# Fitting a minibinder to a bacterial GYD domain

The binder covers a largely helical surface of a bacterial GYD domain-containing protein. One stretch is polar and charged, while a neighboring helix offers alanines, leucine and methionines. The binder, 81 residues long, meets this surface mainly with three helices and a loop.

Target sequence: MPIYITLYNWTDQGIHNVKDAPARIRQTCQSAEAGGGRVLGVFLTMGQYDLVAISEVPDDETYAASLLAQGMMGNVRSTSLRAFSEEEFEGIVGRLP

Starting binder: PSNLTDEEMAALSRRALEIPGAFEFASGLSGASRDELVARAVRFHREAVDESPNPEYGGRPDVTLQSLFAAALSIRRERNQ

Structure prediction before any mutation:
């Protein structure tokens, strides 16, 4: 199952209501499960980004739809990294000529 | 936890689907009718509210929209299987 790393910044709405962010995160995890994926970790981060999530999602369309849905809710903006596990990386290298 | 009934949550979901573009996005993603989206969303809305320490959480429009989008994703998954 594809792995994604999602890097978030709060919008004004998201930070204004930050006390509800833990509940919003739990609801997002439930939404990921509903779509056939799961969230492997979520971190409040200091520096350039405000949250980082690591997730498994069945396919790119499901992931894209989830990002668009999150954007429509108006609490975060995001940047995405399609990631490969260490095991997947080893497999990719092993198939190189 | 909220005192919202399932009927009240369904009403919130139907109202949220009146937001421009919300029904079109959720229905386009899932193939679901309004009634299907609302019925499924109540289950996700109930779960989200029960886990929140904020008694007013369930009344917020973004909470309701997230429950509707979870419903759409769930229905899409079932129909793609």
């Amino acid at each position: 199952m594809p792995i994604y790393i999602t890097l978030y910044n709060w919008t004004d709405q998201g930070i204004h209501n930050v006390k509800d962010a833990p509940a919003r995160i739990r609801q997002t995890c439930q939404s990921a499960e509903a779509g056939g994926g799961r969230v492997l970790g979520v971190f409040l981060t200091m520096g350039q980004y405000d949250l980082v999530a690591i997730s498994e999602v069945p396919d790119d369309e499901t992931y894209a739809a989830s990002l668009l849905a999150q954007g429509m809710m108006g609490n975060v903006r995001s940047t995405s990294l399609r990631a490969f596990s260490e095991e997947e990386f080893e497999g990719i290298v092993g198939r190189l000529p | 936890p909220s005192n919202l009934t399932d009927e009240e949550m369904a009403a919130l979901s139907r109202r949220a689907l009146e937001i421009p573009g919300a029904f079109e996005f959720a229905s386009g993603l899932s193939g679901a009718s309004r009634d299907e989206l609302v019925a499924r969303a109540v289950r996700f809305h109930r779960e989200a509210v029960d886990e929140s320490p904020n008694p007013e959480y369930g009344g917020r429009p973004d909470v309701t929209l997230q429950s509707l989008f979870a419903a759409a994703l769930s229905i899409r998954r079932e129909r793609n299987q």

Every complex here is a computer model, and every binding outcome is predicted from it rather than measured. Each candidate is made from, and compared with, the best design so far, called the working design.

## 1. Y57M

The binder's loop residue Y57 lies against target D20, A23 and R24, and hydrogen-bonds to Q27 and the R24 backbone. What happens with methionine there?

Result: Predicted binding is far weaker, with no reliable placement on the target. Methionine has neither the flat ring nor the hydroxyl, and either loss could matter.

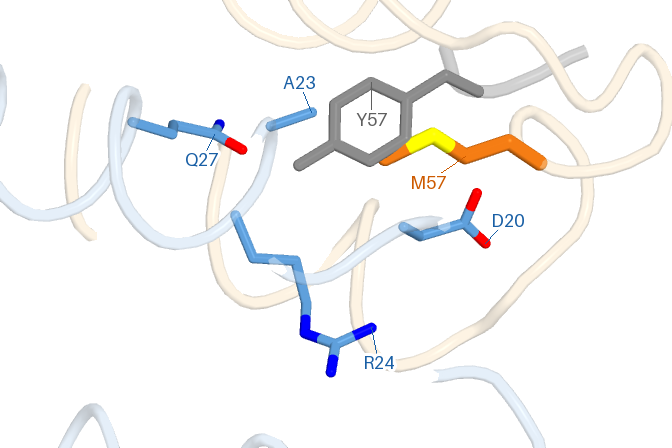
Y57M beside target D20, A23, R24 and Q27, with the old side chain gray, the new one orange and target residues blue. Throughout, dashed lines are the polar contacts of just the one model drawn; the discussion ignores those that don't recur across predictions.

## 2. M9K, A26L, R40K

These binder positions, in helices 1, 2 and 3, make no lasting contact with the target. What does changing all three do?

Result: The candidate comes out ahead in the prediction and becomes the working design. The new residues also stay off the target. Elsewhere, binder L65 gains packing on target M72 and M73, and binder Y57 on target Q27, while two hydrogen bonds to Q27 disappear. The benefit may be indirect, and no single change can be credited.

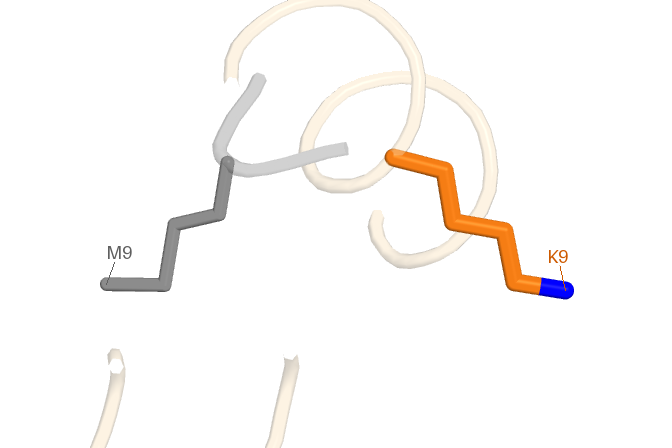
M9K, with the old binder laid onto the new pose and no target residue near enough to draw.

## 3. F25Y, Y57Q

Binder F25, in helix 2, rests on target A65, L68, A69 and M72, while binder Y57 spans target D20, A23, R24 and Q27. How do more polar replacements fare?

Result: By the model, this candidate is much less likely to bind, and its position is uncertain. A hydroxyl may be unwelcome on the nonpolar patch, and glutamine lacks tyrosine's broad face.

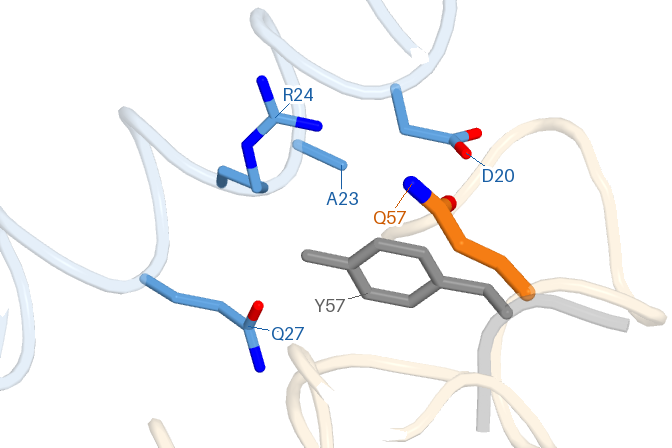
Y57Q laid onto the earlier pose, near target D20, A23, R24 and Q27.

## 4. Y57L

Binder Y57 both packs against and hydrogen-bonds to target R24 and Q27. What about leucine in its place?

Result: The candidate falls far behind in the prediction, and no dependable complex emerges. Hydrophobic bulk alone seems insufficient on this polar stretch.

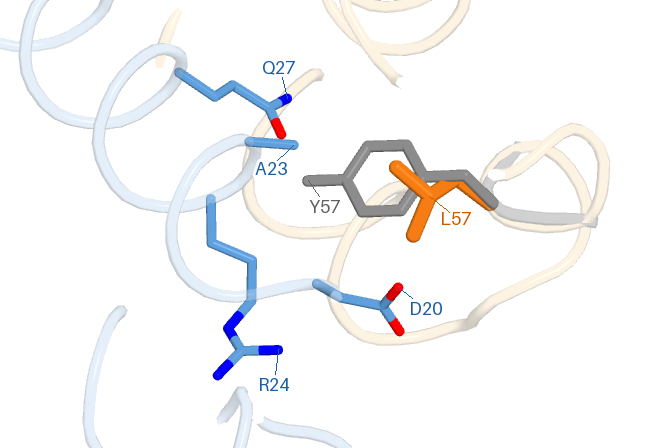
Y57L with target D20, A23, R24 and Q27.

## 5. A48L

Binder A48, in helix 3, touches target Q27. How does a larger side chain do here?

Result: Predicted binding weakens sharply, and the model cannot settle on an arrangement. Leucine probably crowds a spot where the two proteins already sit close.

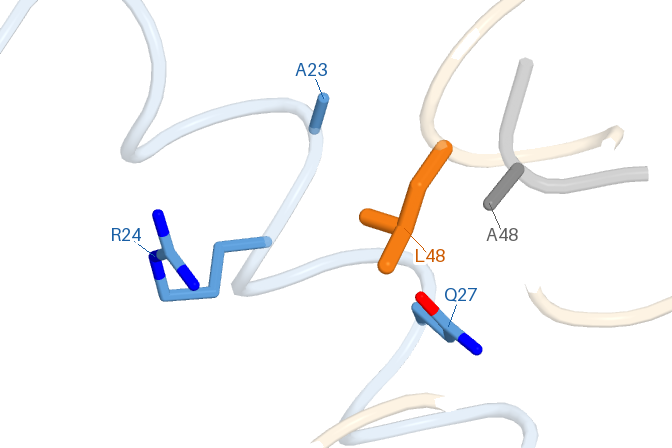
A48L near target A23, R24 and Q27.

## 6. F69Y

Binder F69, in helix 4, lies on target A65, S66, A69 and M73. What does one added hydroxyl do?

Result: The model rates binding much less likely and finds no trustworthy fit. The hydroxyl may be buried without room or a hydrogen-bond partner.

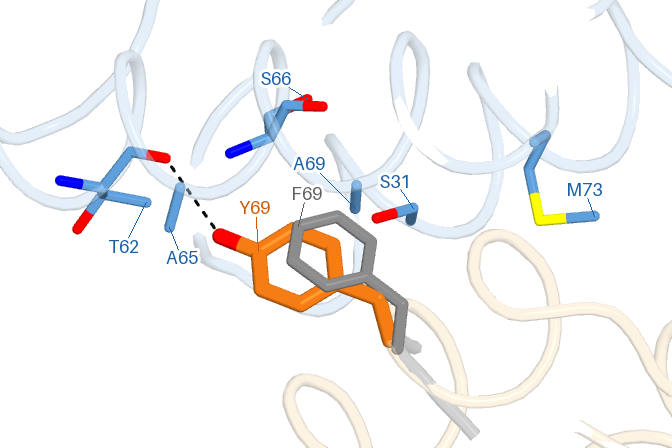
F69Y among target S31, T62, A65, S66, A69 and M73.

## 7. A70I, R76E, R77P

In binder helix 4, A70 touches target S31, R76 bonds with target E61 and T62, and R77 reaches target G36 and the E33 backbone. What follows from replacing them together?

Result: This candidate comes out far behind, without a credible predicted complex. Glutamate could repel target E61, proline could disturb the helix and isoleucine could crowd target S31, but their effects cannot be separated.

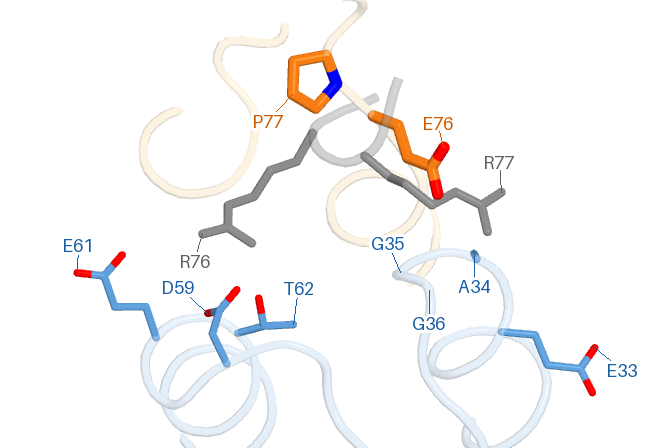
R77P and R76E laid onto the earlier pose, near target E33, G36, E61 and T62.

## 8. R77W

Binder R77 hydrogen-bonds to the backbone of target E33 and touches G36. How does tryptophan compare?

Result: Predicted binding is much stronger, and R77W joins the working design. The ring gives up the hydrogen bond and lies on target G35, G36 and P58. Glycines leave the backbone exposed, which, along with proline, plausibly makes a good shelf for a flat ring. Binder Q66 also trades a hydrogen bond to the target R24 backbone for one to S31.

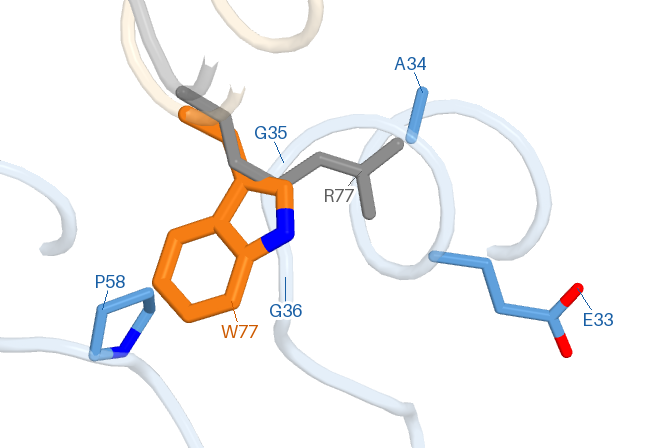
R77W beside target E33, A34, G35, G36 and P58.

## 9. R76T

Binder R76 forms a salt bridge with target E61. What if it becomes threonine?

Result: Binding is far less likely by the model, which cannot place the binder with confidence. Short, neutral threonine presumably cannot replace the charge pair.

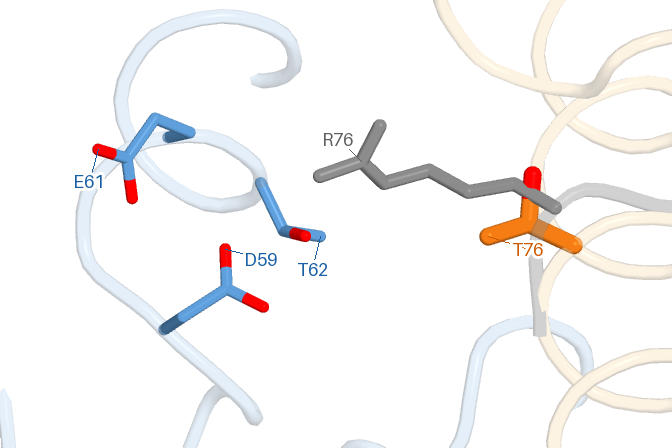
R76T near target D59, E61 and T62.

## 10. Y57H

Binder Y57 still covers target D20, A23, R24 and Q27. How does histidine, a smaller polar ring, perform?

Result: The prediction puts it far behind and leaves the binding geometry unresolved. Histidine may lack the reach to both pack and hydrogen-bond as tyrosine does.

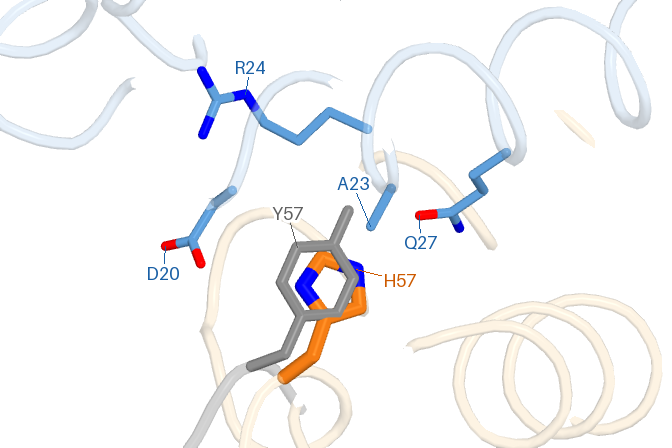
Y57H with target D20, A23, R24 and Q27.

## 11. E47D, R60E, R76Y

Binder E47, in helix 3, has no persistent contact. Binder R60, in the loop, touches target N17 and pairs with D20, close to the like charge of R24; binder R76 pairs with target E61. What do these three changes do?

Result: Predicted binding drops steeply, and no convincing complex forms. Both arginine salt bridges become impossible, and the new glutamate could repel target D20, though the blame cannot be divided.

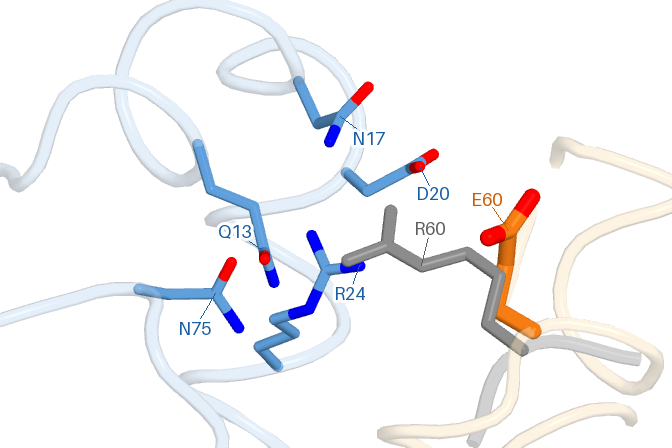
R60E near target Q13, N17, D20, R24 and N75.

## 12. G59D, T64A

Neither binder G59, in the loop, nor T64, in helix 4, is in regular contact with the target. What is the effect of changing both?

Result: The candidate is more likely to bind, by the model, and both changes are kept. Neither new residue engages the target. Binder R60 adds packing on target D20, while binder V63 and Q66 each lose a hydrogen bond. The contacts do not clearly explain the gain; a steadier loop or helix is one possibility.

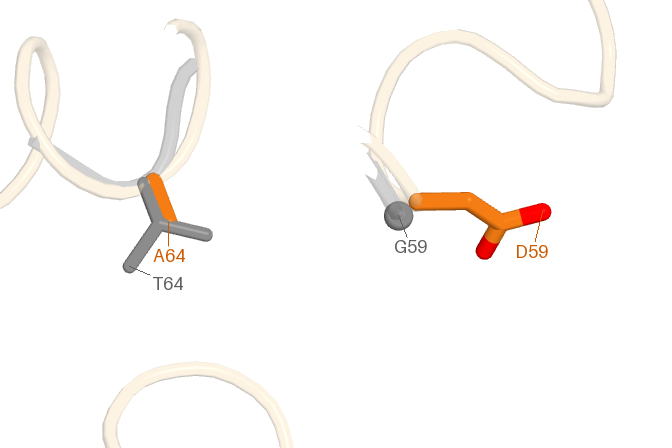
G59D and T64A, with no target residue near enough to draw.

## 13. F25I, A70R

Binder F25 covers target A65, L68, A69 and M72, and binder A70 touches target S31. What happens when the first shrinks and the second grows?

Result: Predicted binding is weaker. Isoleucine reaches only target M72. Arginine keeps the contact with target S31 and adds a hydrogen bond to Q30, but binder F44 leaves target A34. The lost packing probably outweighs the new bond.

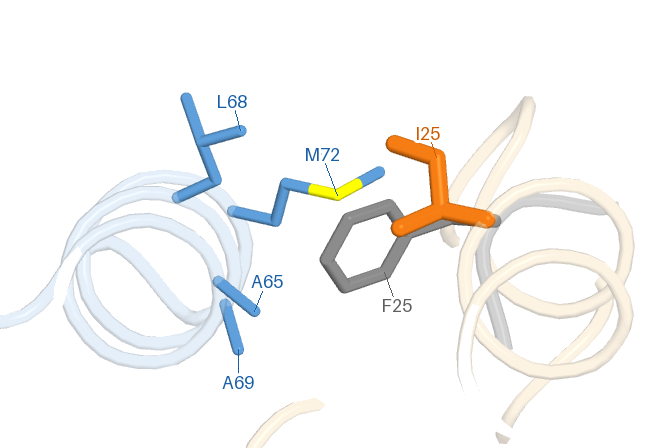
F25I beside target A65, L68, A69 and M72.

## 14. G21I, D62W, A70V

Binder G21, in a loop, grazes target M72. In helix 4, binder D62 touches target M73 and hydrogen-bonds to N75, and binder A70 meets target S31. How do three bulkier residues fare?

Result: They come out far behind in the prediction. Tryptophan spreads over target Q13, N17, R24, M73 and N75 but loses the hydrogen bond; valine adds target Q30, and isoleucine makes no lasting contact. Binder F44, N54 and Y57 each lose an interaction, suggesting that the added bulk disturbs the existing fit.

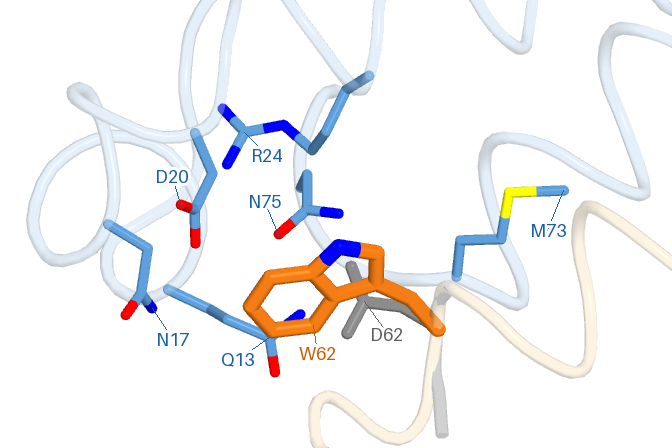
D62W among target Q13, N17, D20, R24, M73 and N75.

## 15. Y57F, G58P, W77R

Binder Y57 packs and hydrogen-bonds along target D20 to Q27, its neighbor G58 has no steady contact, and binder W77 covers target G35, G36 and P58. What does this combination do?

Result: The model finds binding much less likely. Phenylalanine and proline touch only target A23, and arginine only G36. Undoing R77W probably costs something, given candidate 8, and the loop's lost hydrogen bonds may add to that.

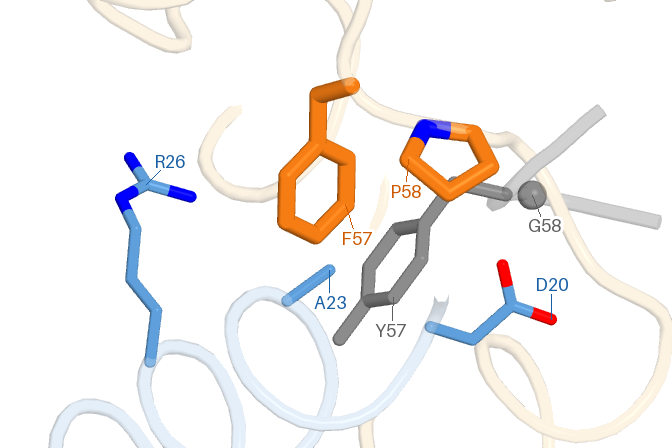
Y57F and G58P, with the old binder laid onto the new pose, near target D20, A23 and R26.

## 16. L29A, Y57F, L65F

Binder L29, in helix 2, touches target A65, and binder L65, in helix 4, meets target M72 and M73. Binder Y57 hydrogen-bonds to target Q27 and the A23 and R24 backbone. How does the design respond?

Result: Predicted binding is far weaker. Binder F57 keeps all of tyrosine's packing partners but none of its hydrogen bonds. Binder A29 loses contact, while F65 adds target A69. This hints that the hydroxyl matters, although Y57F is never tested alone.

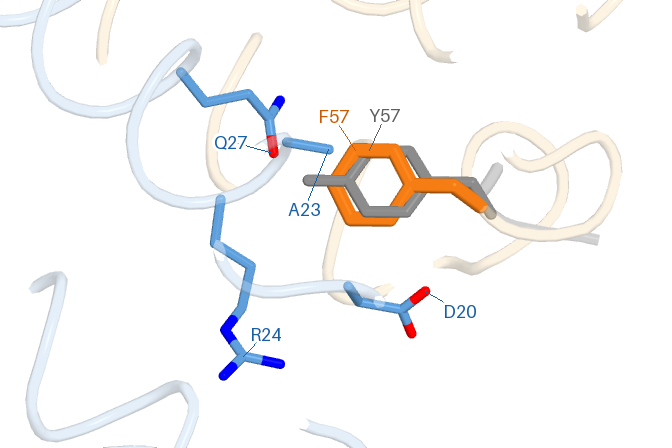
Y57F with target D20, A23, R24 and Q27.

## 17. I19L, S52M, R60I

In the binder's loops, I19 touches target M72, S52 brushes target A23, and R60 contacts target N17 and pairs with D20. What comes of exchanging all three?

Result: The candidate trails by a wide margin in the prediction. The binder shifts, L19 and I60 lose contact, and M52 only skims target R24. Binder F25 also leaves target L68, A69 and M72. Losing both the salt bridge and this packing likely explains the drop.

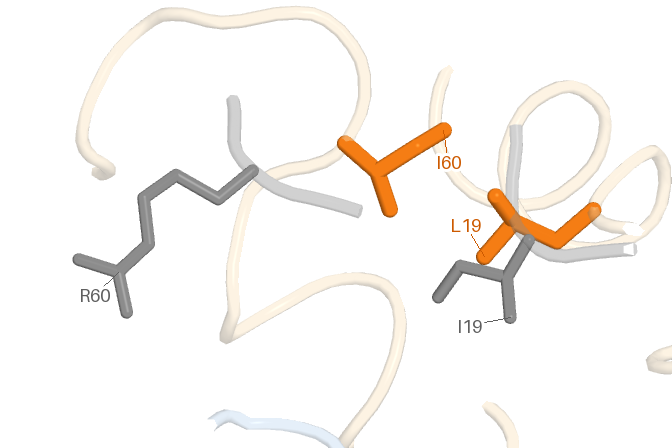
R60I and I19L, with the old binder laid onto the new pose and no target residue near enough to draw.

## 18. Q66D, S67T, S74I

In binder helix 4, Q66 hydrogen-bonds to target T28 and the R24 backbone, S67 bonds to target Q27, and S74 touches target A34. How do these replacements compare?

Result: By the model, binding is far less likely. The binder moves: aspartate touches only target M73, threonine scarcely reaches Q27, and isoleucine stays on A34. All three hydrogen bonds vanish, perhaps partly because aspartate is shorter than glutamine.

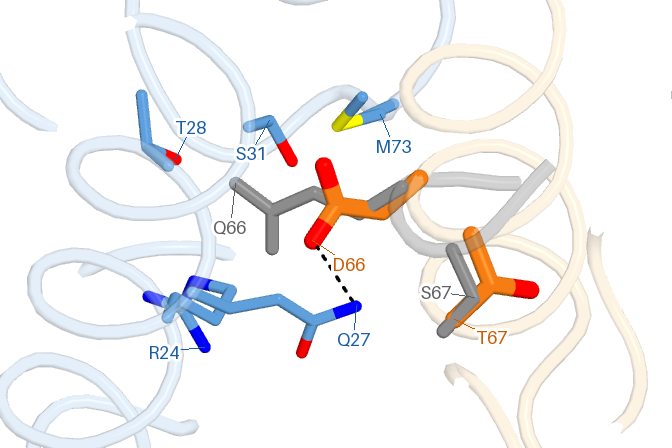
Q66D and S67T near target R24, Q27, T28, S31 and M73.

## 19. F25N, D62N

Binder F25 sits on the nonpolar patch around target L68 and M72, and binder D62 hydrogen-bonds to target N75. What about asparagine at both?

Result: Predicted binding falls a long way, with no well-defined complex. A small polar residue at binder position 25 seems the likelier cause, though D62N may contribute.

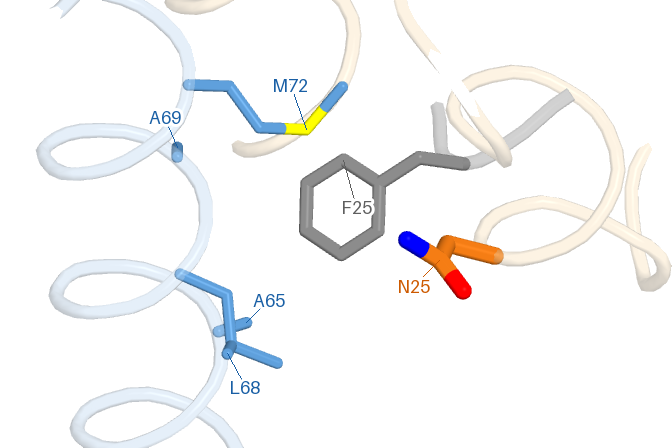
F25N laid onto the earlier pose, beside target A65, L68, A69 and M72.

## What does this target want from a binder?

The best design is candidate 12, carrying M9K, A26L, R40K, G59D, T64A and R77W. It comes out far ahead of the start in the prediction, with a confidently modeled interface.

Final binder: PSNLTDEEKAALSRRALEIPGAFEFLSGLSGASRDELVAKAVRFHREAVDESPNPEYGDRPDVALQSLFAAALSIRWERNQ

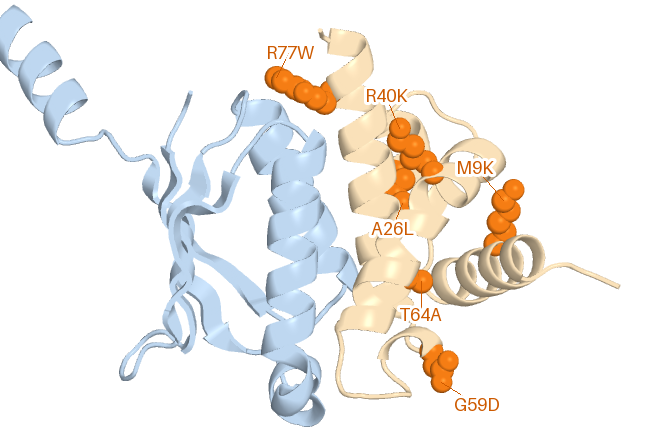
The final complex, with the target pale blue, the binder pale orange and side chains that differ from the start as orange spheres.

The predictions favor aromatic rings matched to their surroundings. Binder Y57 combines packing with hydrogen bonds along target D20 to Q27, and every candidate replacing it falls far behind. Binder W77 suits the target's glycine and proline shelf. Phenylalanine is preferred at binder position 69 and apparently at 25, both facing the helix that runs through target A65 to M73, although F25 is only changed alongside other residues.

They also favor arginine at binder position 76, opposite target E61. Grouped changes give less direct support to binder R60 opposite target D20, and to the hydrogen bonds of binder D62, Q66 and S67. Binder position 48 appears to need a small side chain, as may position 70. Changes away from the interface can help too.

What the predictions discourage is adding bulk where the helices sit close, putting polar groups on the nonpolar patch, and giving up salt bridges or established hydrogen bonds without a well-fitting replacement.